# A helical minibinder against ribosomal protein uS7c

A glutamate stands out on the target, small ribosomal subunit protein uS7c from Helicosporidium sp. subsp. Simulium jonesii: it places a negative charge on a helix face lined with isoleucines. Our binder, 68 residues long, lays two helices across this face and its neighbours.

Target sequence: MKNLIKNKIKLSTYNITLIEHFIRFLIKGWKKKKAINLLSLSLNYIALTINKDPISTLEMAVRYTIPVYLEVTPSIITNENKTLWHKRFICKSSKVRTFQAIKWIIKAAKEKKDKSLYIHLAKEIVDASRNSGKAVKYKEQMENKLKLAQLHM

Starting binder: SLEDLHRMFRDFLRHLLRMVDRDDREVAAAGLGEREGRERDDEFDRAIAENIVAFWNRLWADFQALQQ

Here is the predicted structure of the unmutated complex.
């Protein structure tokens, strides 16, 4: 019990930041109250179904979904013709790449509407934490575009 | 027990949602502009995130103890 007072100091700043940004990206489609309720229900579902710490599961899900490179819009890539496709993929900061991972997880959860969204979000987080599922597939598809672009060098 | 874990989560979720309702009332009462409201929202979102992480850190420790 006394360790819980000091556990506030031990709380992972990284995980707090992940949750903070999950809430913010969820709010873009919903009111704040709905977004917080949705995420909380999803975390509880994870804890009950796979019997693991949902915060750690979410962290792993994001880690597997973070891309090394991000695709840049073609309108920025310019004149040096056959190097154009090479410049379409830029390594952005860790923060920006993490945001992309979160966006993909949420996107994957929203694609199916036959059940409650919090269940779909929970399942996508679990799948991503095992390096599988649609969110990781989106990341892999973008990385495959990079591979193909390199073949034109 | 599993029933205790469900009750703890339900009480925690109620606590979170009451925090949201209180914040909404405070923003409305203060008449904050959109930019000032956004800055307050950032601090509020951080506080909510801290509560969620702290809850599961606490609950996970208790859950581990129950599983022996």
């Amino acid at each position: 019990m006394k360790n819980l007072i000091k556990n506030k100091i031990k709380l992972s700043t990284y995980n707090i930041t992940l949750i903070e940004h999950f809430i913010r990206f969820l709010i873009k489609g919903w009111k704040k109250k709905k977004a917080i309720n949705l995420l909380s229900l999803s975390l509880n579902y994870i804890a009950l179904t796979i019997n693991k710490d949902p915060i750690s599961t979410l962290e792993m899900a994001v880690r597997y979904t973070i891309p090394v490179y991000l695709e840049v819009t073609p309108s920025i890539i310019t004149n040096e013709n056959k190097t154009l496709w090479h410049k379409r993929f830029i390594c952005k900061s860790s923060k920006v790449r993490t945001f992309q991972a979160i966006k993909w997880i949420i996107k994957a959860a929203k694609e199916k509407k036959d059940k409650s969204l919090y269940i779909h979000l929970a399942k996508e987080i679990v799948d991503a934490s095992r390096n599988s599922g649609k969110a990781v597939k989106y990341k892999e598809q973008m990385e495959n575009k990079l591979k193909l672009a390199q073949l034109h060098m | 027990s599993l029933e205790d874990l469900h009750r703890m989560f339900r009480d925690f979720l109620r606590h979170l949602l009451r925090m949201v309702d209180r914040d909404d009332r405070e923003v409305a009462a203060a008449g904050l502009g959109e930019r000032e409201g956004r800055e307050r929202d950032d601090e509020f979102d951080r506080a909510i995130a801290e509560n969620i992480v702290a809850f599961w850190n606490r609950l996970w420790a208790d859950f581990q103890a129950l599983q022996q």

None of these binders has been made or assayed, and all structures and binding effects are predictions. Each trial applies one or more swaps to the current lead and is compared with it.

## Helix 2 and its neighbours on helix 1

Trial 1 is A49I, and predicted affinity decreases sharply. The binder's Ala49, on helix 2, nestles against the target's Ile16, Ile19 and Glu20, the glutamate just mentioned. With isoleucine there, the binder cannot be placed reliably. The helices probably approach too closely to admit a branched side chain.

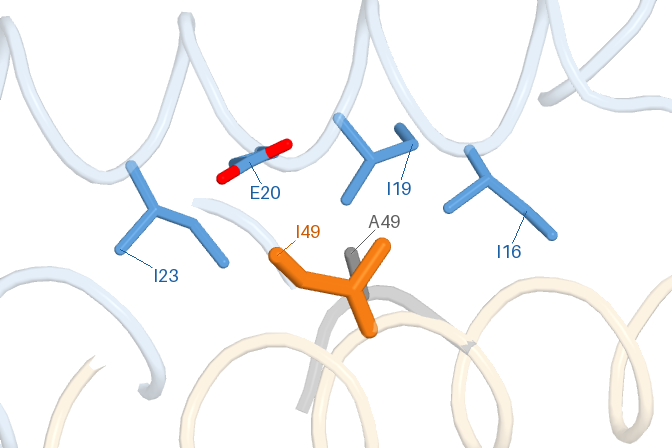
A49I beside the target's Ile16, Ile19, Glu20 and Ile23, with the old side chain gray, the new one orange and target residues blue. Here and below, any dashes link polar atoms that lie close in one sampled model; the description keeps to bonds found in a majority of the models.

Trial 2, A49L, is expected to give a much weaker binder. Again, no dependable arrangement replaces the alanine's fit. Leucine branches farther from the backbone than isoleucine and suits helices well, so the shared problem is probably volume.

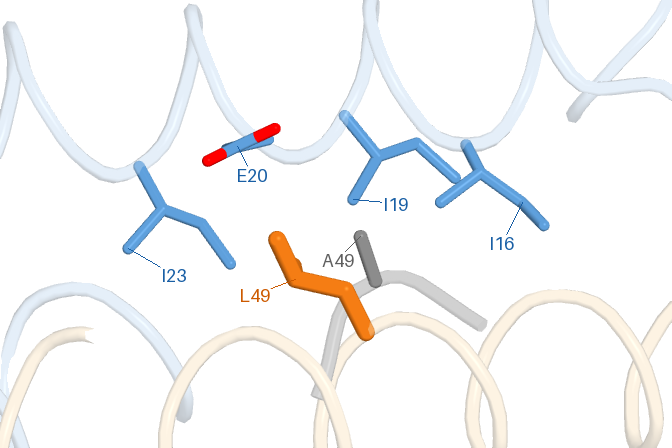
A49L with the target's Ile16, Ile19, Glu20 and Ile23.

Trial 3, F9I+I52T, is expected to reduce affinity greatly. The binder sits differently: position 9 on helix 1 keeps the target's Ser40 and Asn44 but trades Leu41 for Leu43, while position 52 moves from the target's Ile19 to Ile16. Both swaps remove nonpolar surface, and their effects cannot be separated here.

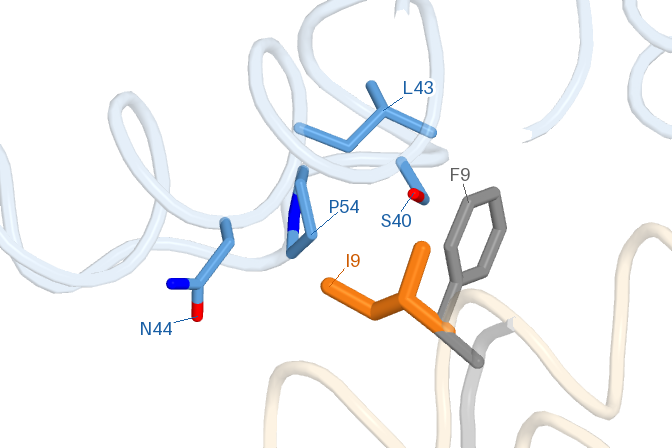
F9I, with the old binder laid onto the new pose, near the target's Ser40, Leu43, Asn44 and Pro54.

In trial 4, L13M+L16M, predicted affinity decreases. On helix 1, position 13 leaves the target's Leu41 for the polar Asn37 and Ser40, and position 16 nearly loses the target's Ile36. Flexible methionines may fill these hydrophobic sites less snugly than leucines.

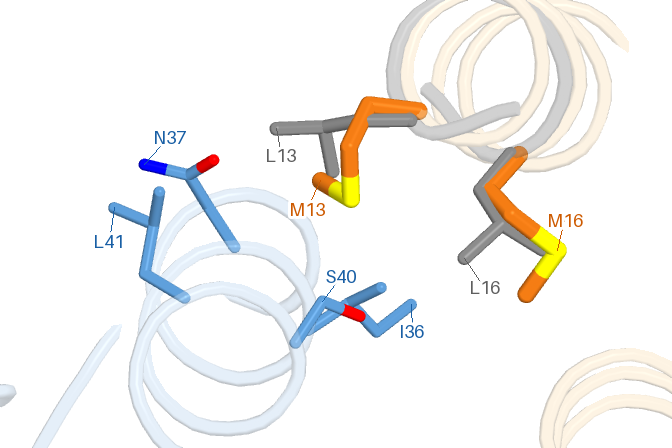
L13M+L16M facing the target's Ile36, Asn37, Ser40 and Leu41.

With L13S+F44W, the trial 5 variant is expected to be a weaker binder. The binder's Leu13 rests on the target's Leu41, whereas serine only grazes Ser40. On helix 2, Phe44 lies against the target's Lys32, which tryptophan hardly reaches despite its size. Either loss of packing could matter.

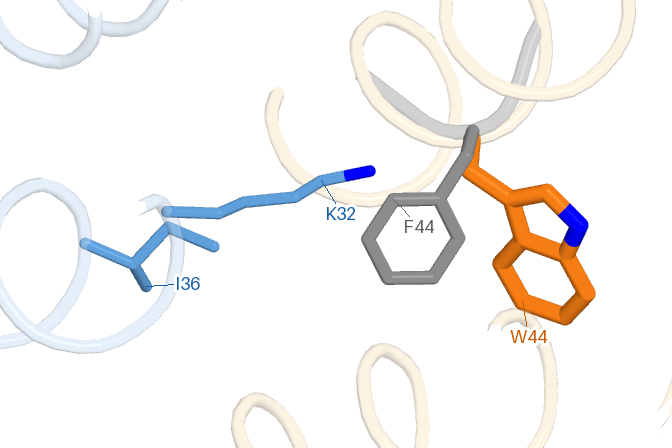
F44W near the target's Lys32 and Ile36.

## The target's loop and the edges of the site

Trial 6, W60R, leaves predicted affinity about the same. The binder's Trp60, late in helix 2, covers the target's loop of Asn51, Lys52 and Asp53. Arginine instead forms a salt bridge with Asp53, plausibly exchanging ring packing for a charge pair of similar value. The current lead keeps tryptophan.

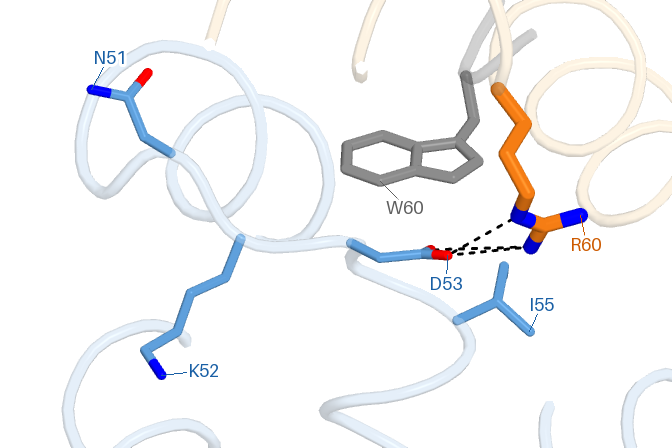
W60R beside the target's Asn51, Lys52, Asp53 and Ile55.

For R46N+A54V in trial 7, predicted affinity decreases steeply. In the current lead, Arg46 of helix 2 leans on the target's Ile16, hydrogen-bonds to Thr17 and pairs with Glu20, while the binder's Ala54 meets the target's Leu11. The variant's placement is too uncertain to read contacts from. Asparagine and valine both favor helices less than the residues they replace, which may contribute.

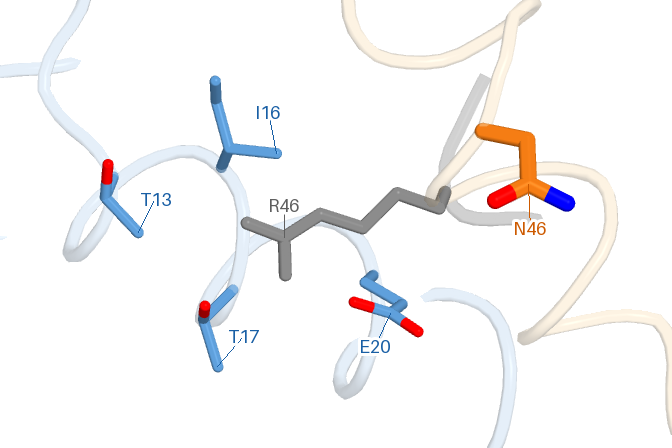
R46N, with the variant laid onto the earlier design's pose, near the target's Thr13, Ile16, Thr17 and Glu20.

Trial 8, H6M+R58M, is expected to have little effect on affinity. The binder's His6, early in helix 1, touches the target's Leu48, and methionine gives this up. Position 58 on helix 2 has no lasting target contact with either side chain. The histidine contact appears dispensable, though neither swap is kept.

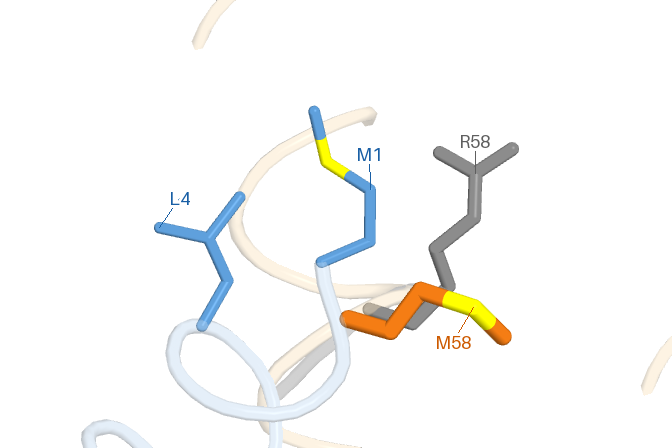
R58M with the target's Met1 and Leu4.

## The target helix from Lys32 to Asn44

Trial 9 combines L17P+F44M and is expected to yield a far weaker binder. The binder's position 17 still meets the target's Lys33, and its Asp21 gains packing there. However, its Met44 only brushes the target's Lys32, and its Ile48 loses the target's Ile23. Proline lacks the backbone hydrogen that a helix needs, so distortion of helix 1 is plausible, although that swap is not tried alone.

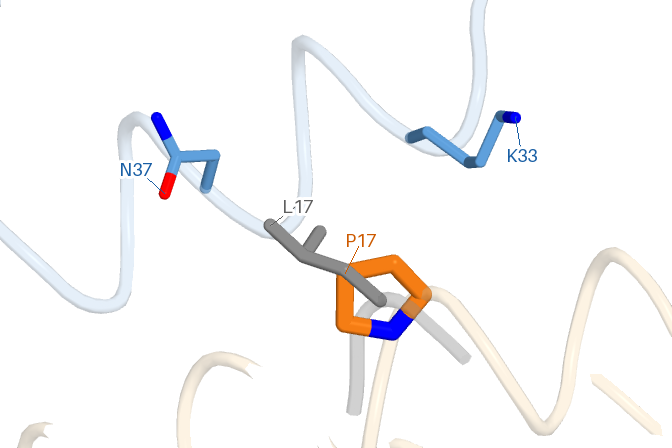
L17P near the target's Lys33 and Asn37.

D21I, in trial 10, is expected to reduce affinity severely. The binder's Asp21, near the end of helix 1, forms a salt bridge with the target's Lys33; with isoleucine, no trustworthy complex emerges. A purely hydrophobic, branched side chain may suit this polar setting poorly, but there are no new contacts to confirm the cause.

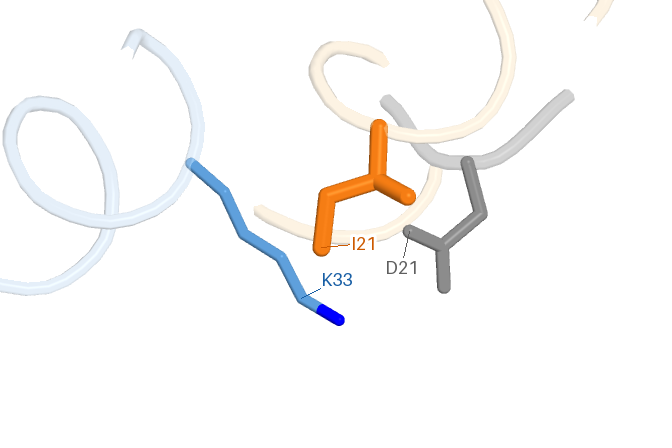
D21I, with the variant laid onto the earlier design's pose, beside the target's Lys33.

Trial 11 is F9G, and predicted affinity hardly moves. The binder's Phe9 spreads over the target's Ser40, Leu41 and Asn44, while glycine retains only a faint touch on Asn44. The contacts do not explain this tolerance, a reminder that a well-packed residue need not be essential. The current lead keeps Phe9.

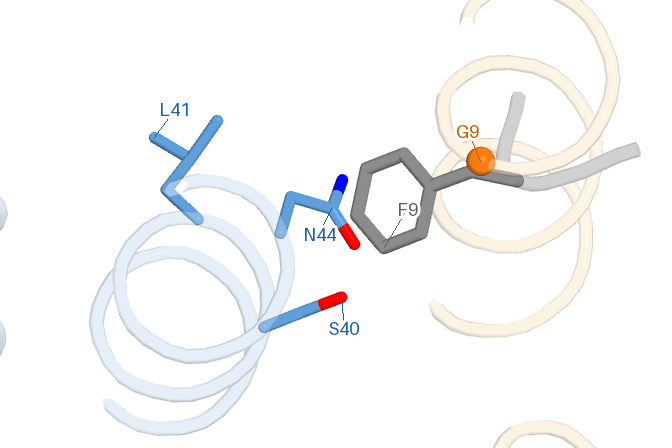
F9G facing the target's Ser40, Leu41 and Asn44.

In trial 12, L16F+I48A brings a large decrease in predicted affinity. The binder's position 16 stays against the target's Ile36, but shortening Ile48 on helix 2 almost removes its contact with the target's Ile23 and Ile36. A hydrophobic gap is a likely cost, and crowding by the new ring cannot be excluded.

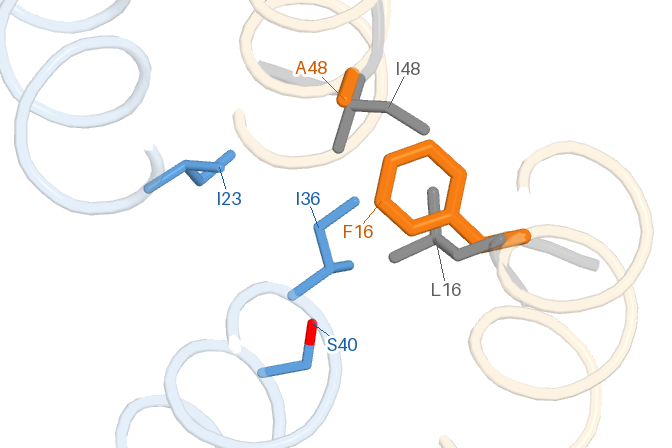
L16F+I48A with the target's Ile23, Ile36 and Ser40.

## Around the target's Glu20 and Arg24

Trial 13, D42E, leaves predicted affinity essentially unchanged. On helix 2, Asp42 forms a salt bridge with the target's Arg24, whereas the longer glutamate simply lies against it. The negative charge remains, and the exact pairing geometry seems to matter little. The swap is not carried forward.

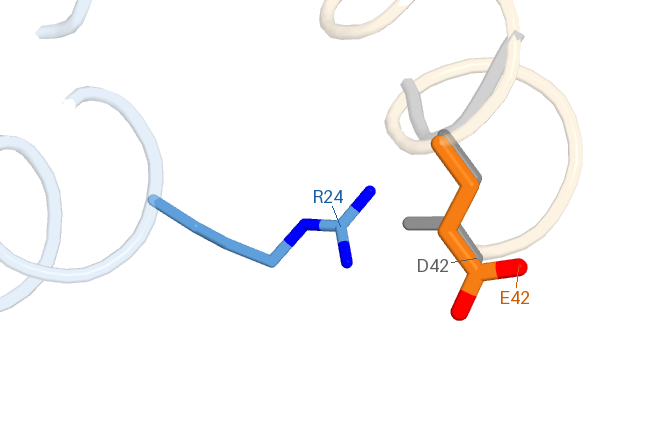
D42E beside the target's Arg24.

Trial 14, D45I, is expected to enhance affinity, and the variant becomes the current lead. The binder's Asp45 pairs with the target's Arg24; isoleucine instead settles against Glu20, Ile23 and Arg24. Charged side chains have nonpolar stems, which together with Ile23 probably offer a hydrophobic seat.

Elsewhere, the binder's Leu17 and Phe63 reach the target's Asn37 and Leu48, respectively, and its Asp24 gains a salt bridge to the target's Lys32, while its Ile48 loses the target's Ile23. Some of the benefit may therefore come from a wider adjustment.

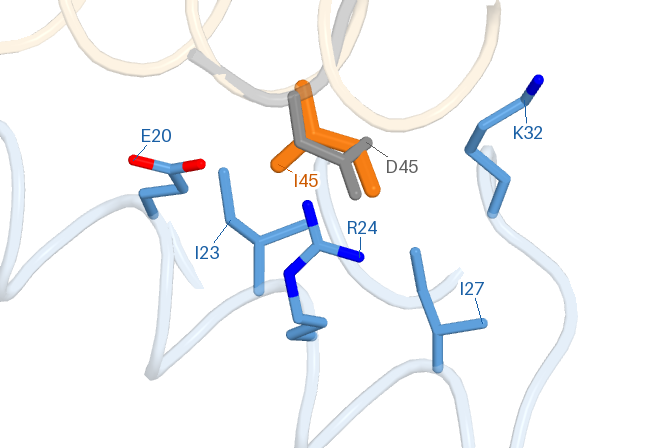
D45I among the target's Glu20, Ile23, Arg24, Ile27 and Lys32.

With R46A in trial 15, predicted affinity holds roughly steady. The binder loses its hydrogen bond to the target's Thr17 and its salt bridge to Glu20, and alanine only skims Ile16 and Glu20. The binder's Val53 picks up the target's Asn15. Water competes for polar partners, which may explain why these bonds add little. The arginine stays, but its loss alone now seems an unlikely explanation for trial 7.

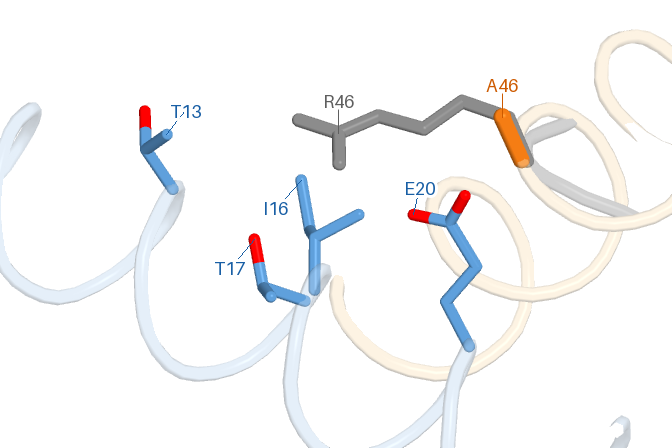
R46A near the target's Thr13, Ile16, Thr17 and Glu20.

## The flanks at the target's Lys32 and Asn51

Trial 16 pairs D23Y+W56M, and predicted affinity increases; both swaps enter the current lead. On helix 1, Asp23 has a salt bridge to the target's Lys32, and tyrosine lies against that lysine instead. On helix 2, Met56 retains the tryptophan's contacts with the target's Leu43, Asn44, Pro54 and Ile55, exchanging Ala47 for Ser40. A ring can suit a lysine stem, and methionine may adapt better to its pocket, but neither swap can be credited alone.

Other contacts shift too. The binder's Leu13, Asp21 and Leu59 gain packing against the target's Asn37, Lys33 and Leu48, respectively. Its Leu17 leaves that asparagine, and its Asp41 and Phe44 release the target's Lys32.

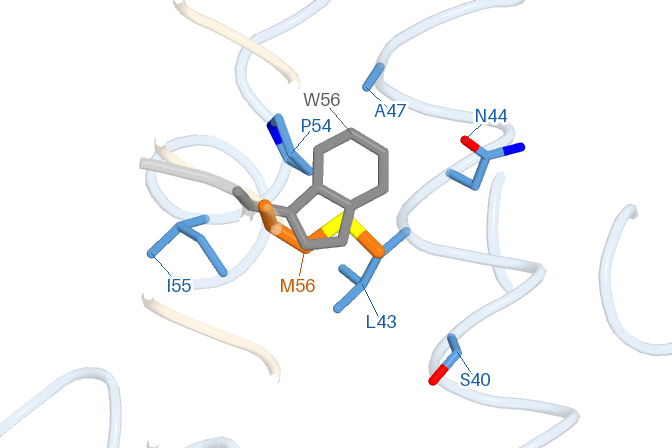
W56M among the target's Ser40, Leu43, Asn44, Ala47, Pro54 and Ile55.

The trial 17 variant, D21H+I45Y, is expected to bind about as well as the current lead. Its His21 gives up the salt bridge and scarcely meets the target's Lys33. At binder position 45, isoleucine contacts the target's Glu20 and Ile23, while tyrosine spans Ile23, Arg24, Ile27 and Lys32. The binder's His6 also loses the target's Leu48, and its Leu13 loses the target's Asn37 and Leu41. Gains and losses may cancel, or both swaps may be mild. Neither is retained.

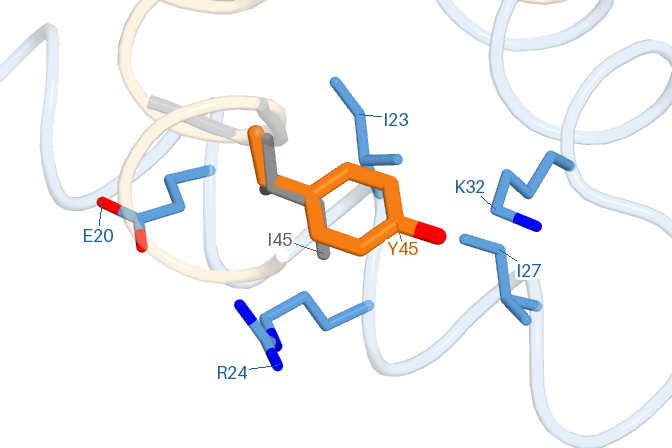
I45Y with the target's Glu20, Ile23, Arg24, Ile27 and Lys32.

Trial 18, F63Q, makes no appreciable difference to predicted affinity. Near the end of helix 2, Phe63 covers the target's Ala47, Leu48 and Asn51; glutamine keeps Leu48 and hydrogen-bonds to Asn51. The binder's Asp41 regains its salt bridge with the target's Lys32, while its Met56 loses the target's Ser40. Polar bonding may offset the lost packing, and the current lead stands.

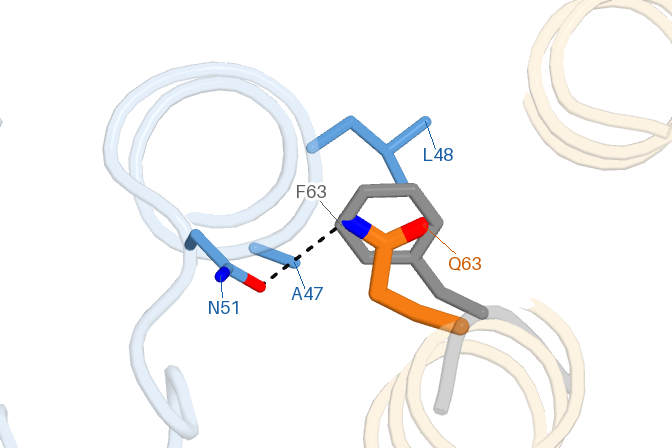
F63Q beside the target's Ala47, Leu48 and Asn51.

## The whole interface

The best design overall carries D23Y+D45I+W56M and is expected to be a much stronger binder than the starting design.

Final binder: SLEDLHRMFRDFLRHLLRMVDRYDREVAAAGLGEREGRERDDEFIRAIAENIVAFMNRLWADFQALQQ

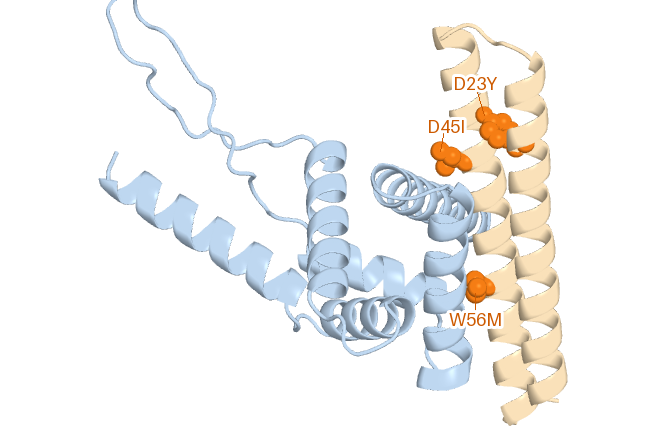
The final complex, with the target pale blue, the binder pale orange and the side chains that differ from the start as orange spheres.

The predictions favor a closely fitted hydrophobic centre on binder helix 2. The clearest preferences are a small alanine at 49 and isoleucine over aspartate at 45, both beside the target's Glu20. Paired swaps suggest, less directly, keeping the binder's Ile48 and Ile52, along with Leu13 and Leu16 on helix 1. The binder's Tyr23 and Met56 are favored as a pair, the first against the target's Lys32 and the second by its Leu43, Pro54 and Ile55.

Binder position 21 appears to prefer a polar residue facing the target's Lys33: aspartate serves, and histidine is tolerated alongside I45Y. Binder positions 6, 9, 42, 46, 58, 60 and 63 each accept at least one replacement with little predicted change, so a visible contact is not always a required one.

The predictions disfavor bulk at binder position 49 and isoleucine at 21. With less certainty, they also argue against proline within helix 1 and against trimming the nonpolar side chains that meet the target's Ile19, Ile23 and Ile36.